# Designing an antibody against a HicB family protein

The target is a HicB family protein from the Parcubacteria group.

Target sequence: MMYNFATIITKEGRWYVARAVELGVVSQGRNVKDAKENLREAVELFLEDNPRWKKMAPRHVPLITTLKLQRV

Starting antibody Fv, numbered sequentially along each chain: VH: EVQLQQPGPVLVKPGASVRMSCKASGYTLTYATYNWVKQSHGKSLEWIGIIGELLGLTKYNQKFKGKATLTVDTSSSTAYMELNSLTSEDSAVYYCTRHEFDIFTLIPYDYWGQGTSVTVSS VL: DVVLTQTPLSLPVNIGDQASISCKSTKSDPKYDRIMVRDWYLQKPGQSPQLLIYLDSNRASGVPDRFSGSGSGTDFTLKISRVEAEDLGVYYCFQSPLSNTFGSGTKLEIK

Folding the sequences together gives this model.
Amino acid sequence: MMYNFATIITKEGRWYVARAVELGVVSQGRNVKDAKENLREAVELFLEDNPRWKKMAPRHVPLITTLKLQRV
Amino acid sequence: EVQLQQPGPVLVKPGASVRMSCKASGYTLTYATYNWVKQSHGKSLEWIGIIGELLGLTKYNQKFKGKATLTVDTSSSTAYMELNSLTSEDSAVYYCTRHEFDIFTLIPYDYWGQGTSVTVSS
Amino acid sequence: DVVLTQTPLSLPVNIGDQASISCKSTKSDPKYDRIMVRDWYLQKPGQSPQLLIYLDSNRASGVPDRFSGSGSGTDFTLKISRVEAEDLGVYYCFQSPLSNTFGSGTKLEIK
């Protein structure tokens, strides 16, 4: 069963910073993919000792995304 | 502009429990977590644990599992820490911190209470 | 457990001096080093700690640009380009999110 945590990724200097804002867990990577994977690992370890989240009812996490328009 | 209010000094006996509050005021609507930090006299800071305001999910320093219990009451904007089975080694100043992340400005903020001094004496 | 060692433990300076504080993890684990981040805090005499640097090198809101953080792997540095009287106190590094650990502290004091 999948459970979603809200995540914000920003570029801060030379790093991409990924934040699981509901948990206060943060990690970073050289690109978006690496930042997300590092965050996933950090969140899994953060939740390792807290089984409560496995029984929480599924919830809708808001989706914020970008809309790209071509200039050329 | 966010302020965290913690209670003043507490004197307790060995074996007792104490529950400390950390009341936030002046905060904005954002994602927030509370951390608790111990500072024994003449020693460095020790991280106790974190609790998320929205989901109530926690992580504890292994040293404090079974010793500390973190809760949050979102309706009153107050975080709590309970310490049980107190000994003289629990005598310390206990800080709460509130970490806020503003999803619109992308700026993190870190606020600290003034600390609660706990003295355990027989 | 991962231990953060700060050097020096005491750093006497004159106002206007440059200061440099080191924070090193005593255990090297490439997996944890890849995902861990470091923050820096200042605790002025009689006050609560305050955040100076987050995520290795970002200055917190209101922190002057004379403070800078850098480093990689297990070795991190906080630098103060010109020490002012308000900078005196104890500096702590902090590592998260897997090993939530404060360093041993470095006391910045007047010679």

All structures and outcomes here come from a predictive model and are untested by experiment.

## In and around CDR-H2 and CDR-L2

What happens with heavy-chain L54->I and light-chain D56->M together? The candidate scores level with the parent, the best design so far, which stays. I54 gives up leucine's packing against target E22, and M56 merely grazes target Q28, where aspartate made a hydrogen bond. Both contacts appear dispensable.

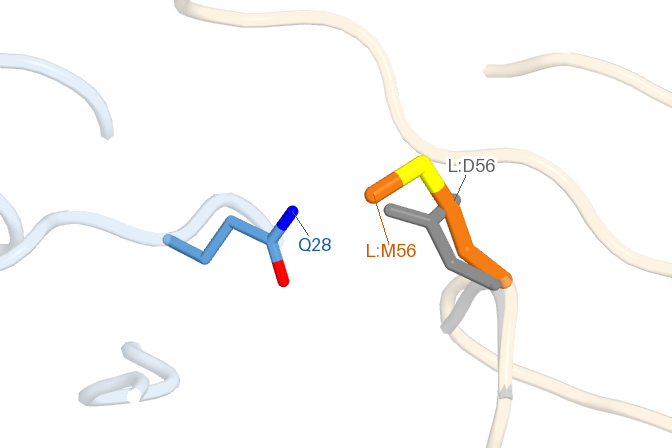
Light-chain D56->M near target Q28, with the old side chain gray, the new one orange and target residues blue. Each close-up shows one of several predicted models, with close polar atoms joined by dashes; some don't hold up in repeat predictions, and the text doesn't count them.

How does the framework mutation light-chain Y54->D fare? It ties with the parent. Tyrosine only brushes target E12 and R19, and aspartate makes no lasting contact, so little seems at stake.

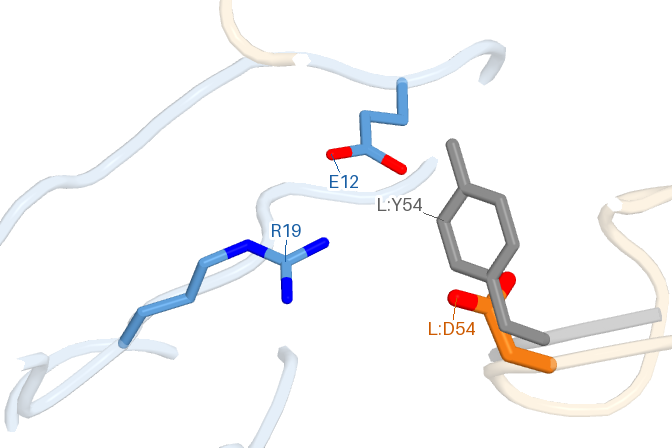
Light-chain Y54->D with target E12 and R19.

What does heavy-chain G52->N do? The result is essentially unchanged. Asparagine packs against target E22 and L23, where glycine hardly reached E22, but heavy-chain L57 loses L23, perhaps cancelling the gain.

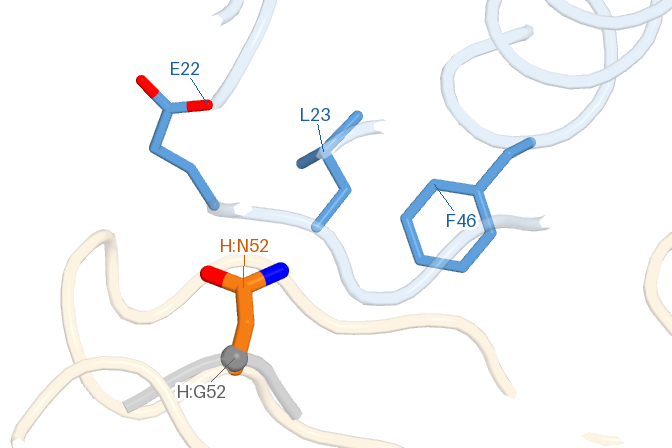
Heavy-chain G52->N with target E22, L23 and F46.

And light-chain D56->L? This candidate also matches the parent. Leucine cannot keep the hydrogen bond to target Q28, further evidence that the bond contributes little.

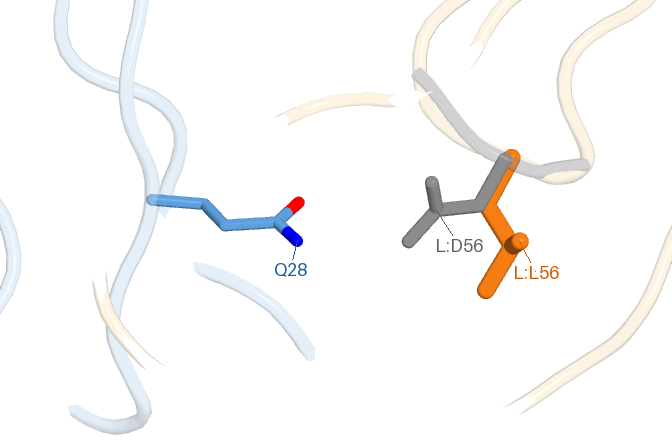
Light-chain D56->L with target Q28.

## The middle of CDR-H2

What follows from heavy-chain L57->R? It scores far below the parent. Leucine nestles against target F5, L23, W53 and M56, a hydrophobic cluster likely to be inhospitable to a charge. The model cannot place the mutant reliably, so its contacts are unknown.

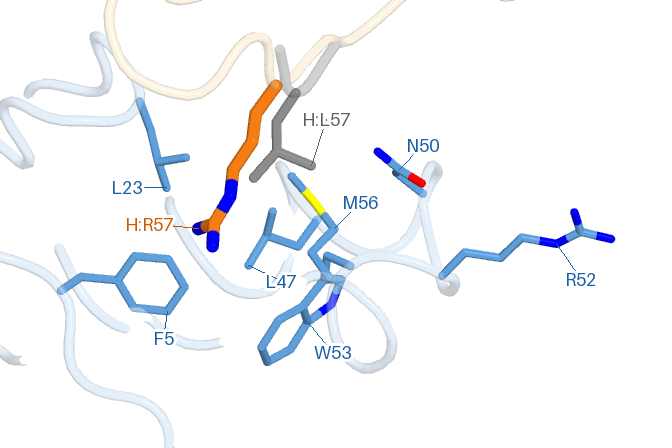
Heavy-chain L57->R with target F5, L23, W53 and M56.

How does heavy-chain L57->P compare? It underperforms severely in silico, again without a trustworthy structure. Proline is nonpolar but short, and it constrains the backbone, suggesting that this site needs the right shape as well as hydrophobicity.

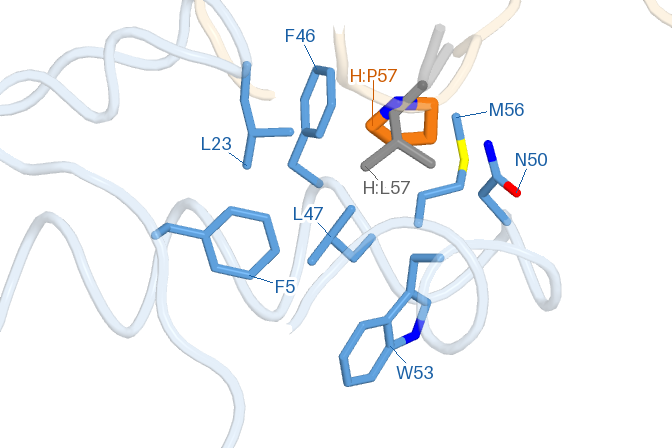
Heavy-chain L57->P with target F5, L23, W53 and M56.

## CDR-H3, the light-chain loops and CDR-H2

What comes of heavy-chain F101->I with light-chain L55->K? The pair scores below the parent, and its binding mode is uncertain. In the parent, F101 lies against target I8, R19 and V21, while light-chain L55 covers target V17 and V26. Losing the ring or putting a charge beside the valines could each be responsible.

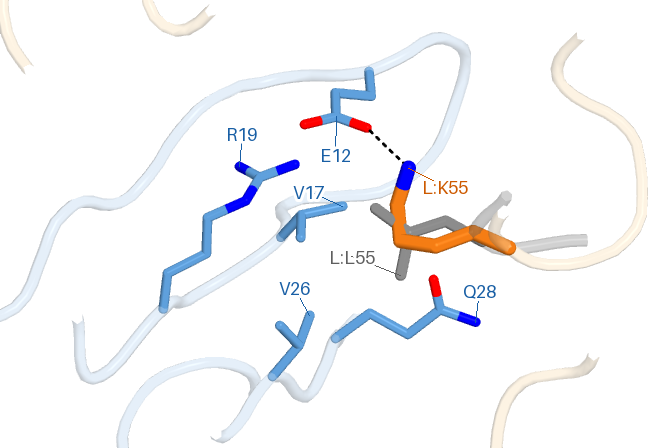
Light-chain L55->K with target V17, R19 and V26.

What about heavy-chain P108->D with light-chain V37->L? This candidate outperforms the parent in silico and replaces it. In CDR-H3, D108 forms a salt bridge with target R19, where proline had no stable contact. In CDR-L1, valine only skimmed target V26 and Q28, whereas the longer leucine packs along V26, S27 and Q28. Either or both may account for the gain.

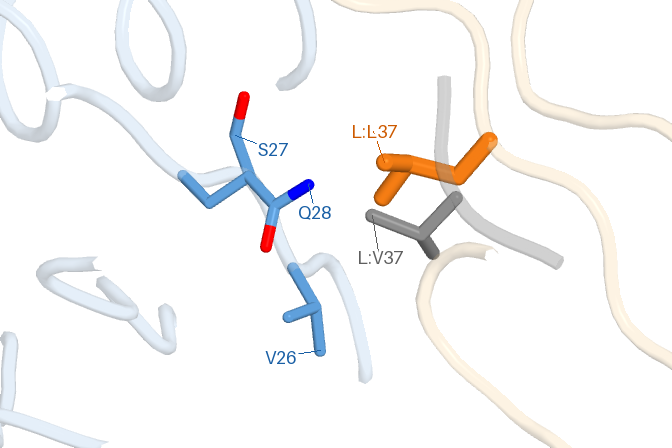
Light-chain V37->L with target V26, S27 and Q28.

Does light-chain D56->Y change anything? It scores about the same as the new parent, which stays. Aspartate now scarcely meets target Q28, and tyrosine finds no consistent partner, as expected of a peripheral position.

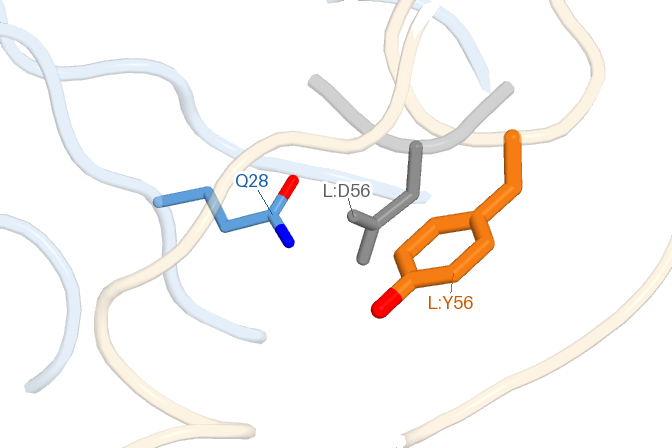
Light-chain D56->Y with target Q28.

Where does heavy-chain L54->V land? It draws even with the parent. The shorter valine largely withdraws from target E22, while heavy-chain Y31 regains V21 and E22. As with isoleucine, close packing from position 54 seems optional.

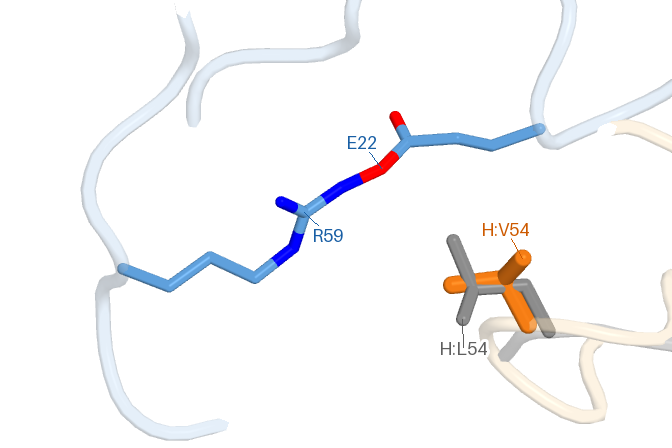
Heavy-chain L54->V with target E22 and R59.

What do light-chain N58->Q and P97->I achieve together? They leave the standing unchanged. Q58 hydrogen-bonds to the backbone of target E12, and I97 packs against target A42, replacing glancing contacts in both cases. Added contacts do not guarantee a better prediction.

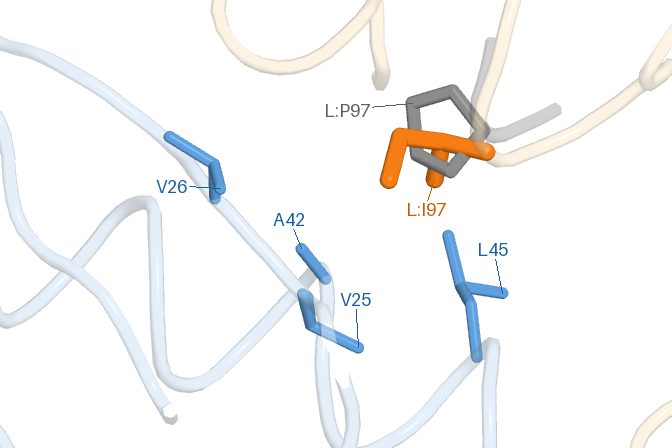
Light-chain P97->I with target A42 and L45.

How do heavy-chain L57->D and D108->E perform? The candidate scores far below the parent, with no dependable structure. Glutamate retains the charge that paired with target R19, whereas aspartate brings a charge to the hydrophobic site around target F5 and W53. Earlier results make position 57 the likelier cause, though this pair cannot prove it.

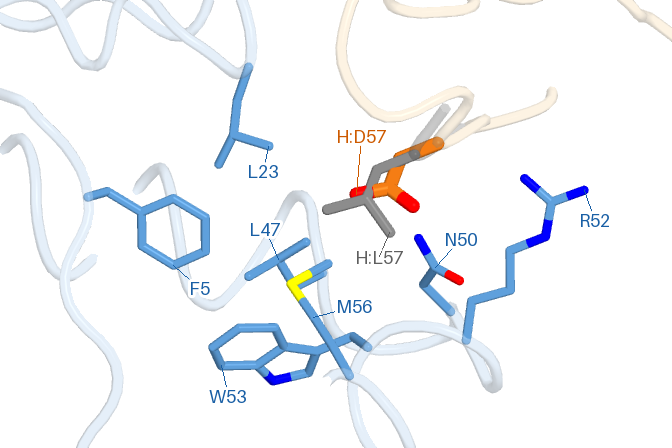
Heavy-chain L57->D with target F5, L23, W53 and M56.

What is the effect of light-chain I35->G with L98->E? The candidate is on a par with the parent, which stays. Glycine loses isoleucine's packing on target N38, E41 and A42 but makes a backbone hydrogen bond to S27. E98 still rests against target L45, presumably through its methylene groups. This patch appears fairly tolerant.

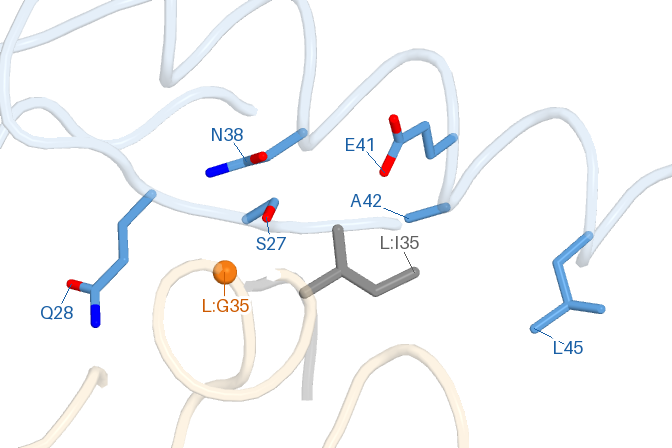
Light-chain I35->G with target S27, N38, E41 and A42.

## CDR-H2 and the other first and second loops

How does heavy-chain G52->A with T58->Y turn out? It scores above the parent and takes its place. Alanine's methyl group reaches target L23, which glycine did not pack against. Y58 keeps the backbone hydrogen bond to target N50 and trades threonine's side-chain bond for packing along N50, P51 and R52. Better surface coverage plausibly helps, though the two mutations cannot be separated.

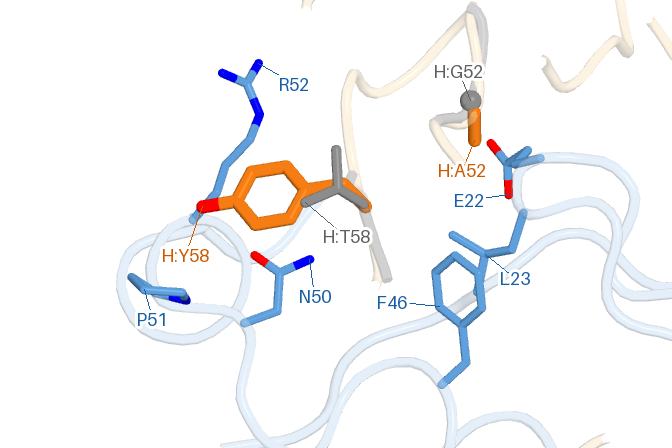
Heavy-chain G52->A and T58->Y with target L23, N50, P51 and R52.

What happens when heavy-chain Y31->D accompanies Y58->T? The candidate underperforms by a wide margin in silico. In CDR-H1, D31 keeps target V21 but loses E22, whose negative charge may repel it. T58 retains the backbone bond to target N50 without the ring's packing. Both losses could matter.

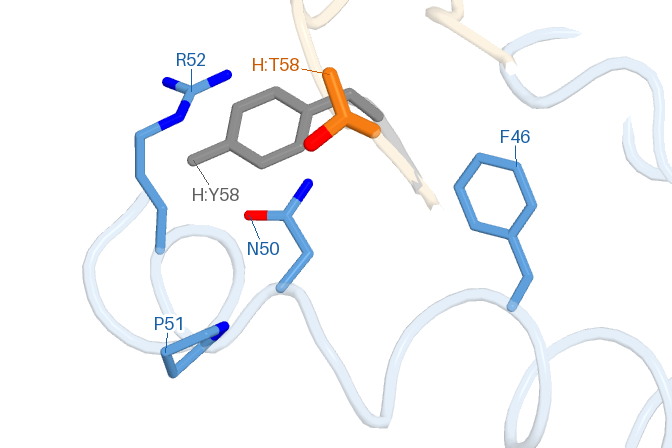
Heavy-chain Y58->T with target N50, P51 and R52.

What does light-chain N58->K bring? It outperforms the parent in silico and is carried forward. Asparagine hardly touched target E12, but lysine forms a salt bridge with it, despite the nearby positive charge of target R19. Glutamine reached E12's backbone in an earlier pair without benefit, so charge pairing is the likely advantage.

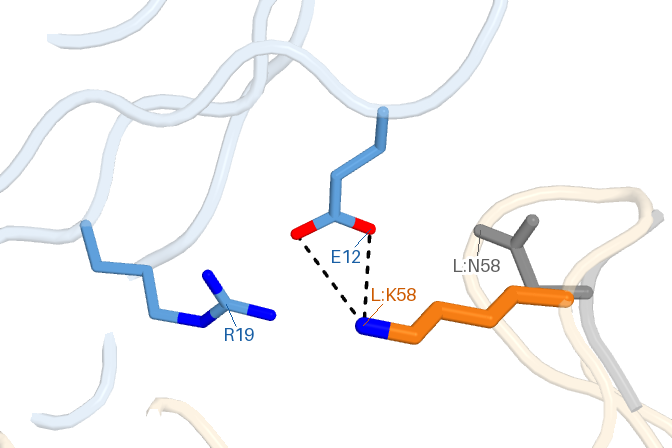
Light-chain N58->K with target E12 and R19.

How do heavy-chain Y58->K and light-chain D56->E fare? Together they score below the parent. Heavy-chain K58 keeps the backbone bond to target N50 but loses the packing there, and E56 drops the hydrogen bond to target Q28. Since light-chain position 56 tolerated three other replacements, the missing tyrosine is the stronger suspect.

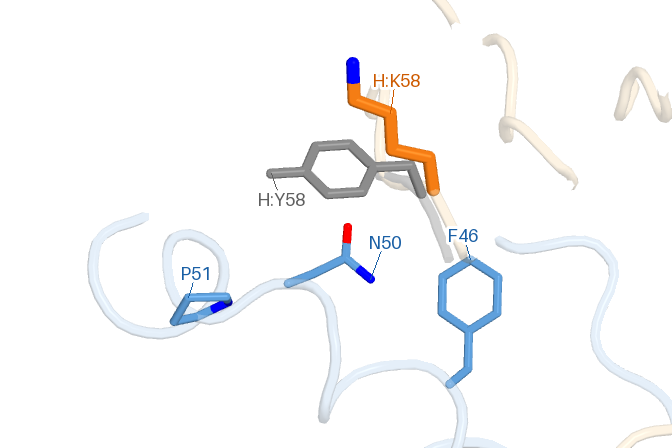
Heavy-chain Y58->K with target F46, N50 and P51.

What results from heavy-chain A52->I with light-chain I35->S? The candidate underperforms in silico. I52 adds target F46 to its L23 contact, but heavy-chain L54, L55 and L57 lose target E22, F5 and L23, respectively. S35 keeps target N38 and bonds to S27 through its backbone, while losing E41 and A42. Glycine was tolerated at 35 in another pair, so crowding of CDR-H2 by isoleucine is a plausible but unproven cause.

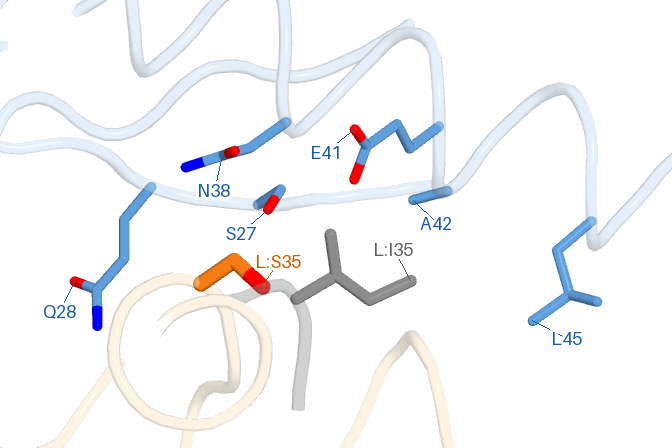
Light-chain I35->S with target S27, N38, E41 and A42.

## The whole interface

The best design carries heavy-chain G52->A, T58->Y and P108->D with light-chain V37->L and N58->K. It scores far above the starting antibody, and its predicted interface is moderately confident.

Final sequence: VH: EVQLQQPGPVLVKPGASVRMSCKASGYTLTYATYNWVKQSHGKSLEWIGIIAELLGLYKYNQKFKGKATLTVDTSSSTAYMELNSLTSEDSAVYYCTRHEFDIFTLIDYDYWGQGTSVTVSS VL: DVVLTQTPLSLPVNIGDQASISCKSTKSDPKYDRIMLRDWYLQKPGQSPQLLIYLDSKRASGVPDRFSGSGSGTDFTLKISRVEAEDLGVYYCFQSPLSNTFGSGTKLEIK

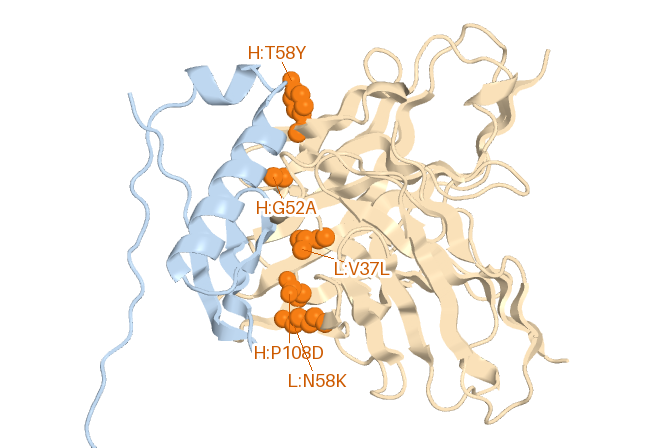
The final complex, with the target pale blue, the binder pale orange and side chains differing from the start as orange spheres.

The predictions favor leucine at heavy-chain 57, against the hydrophobic patch containing target L23, W53 and M56. Around it, they favor a small residue at heavy-chain 52 and tyrosines at heavy-chain 31 and 58, covering target V21, E22 and N50. Elsewhere, they favor opposite charges, with light-chain K58 facing target E12 and heavy-chain D108 facing target R19. Hydrophobic packing comes from heavy-chain F101 and light-chain L37 and L55. Of these preferences, only heavy-chain L57 and light-chain K58 rest on single mutations.

Heavy-chain 54 and light-chain 54 and 56 look permissive. The predictions argue most clearly against charge or proline at heavy-chain 57. More tentatively, they disfavor a bulky branched residue at heavy-chain 52, lysine at light-chain 55, and loss of the aromatic rings at heavy-chain 31, 58 and 101.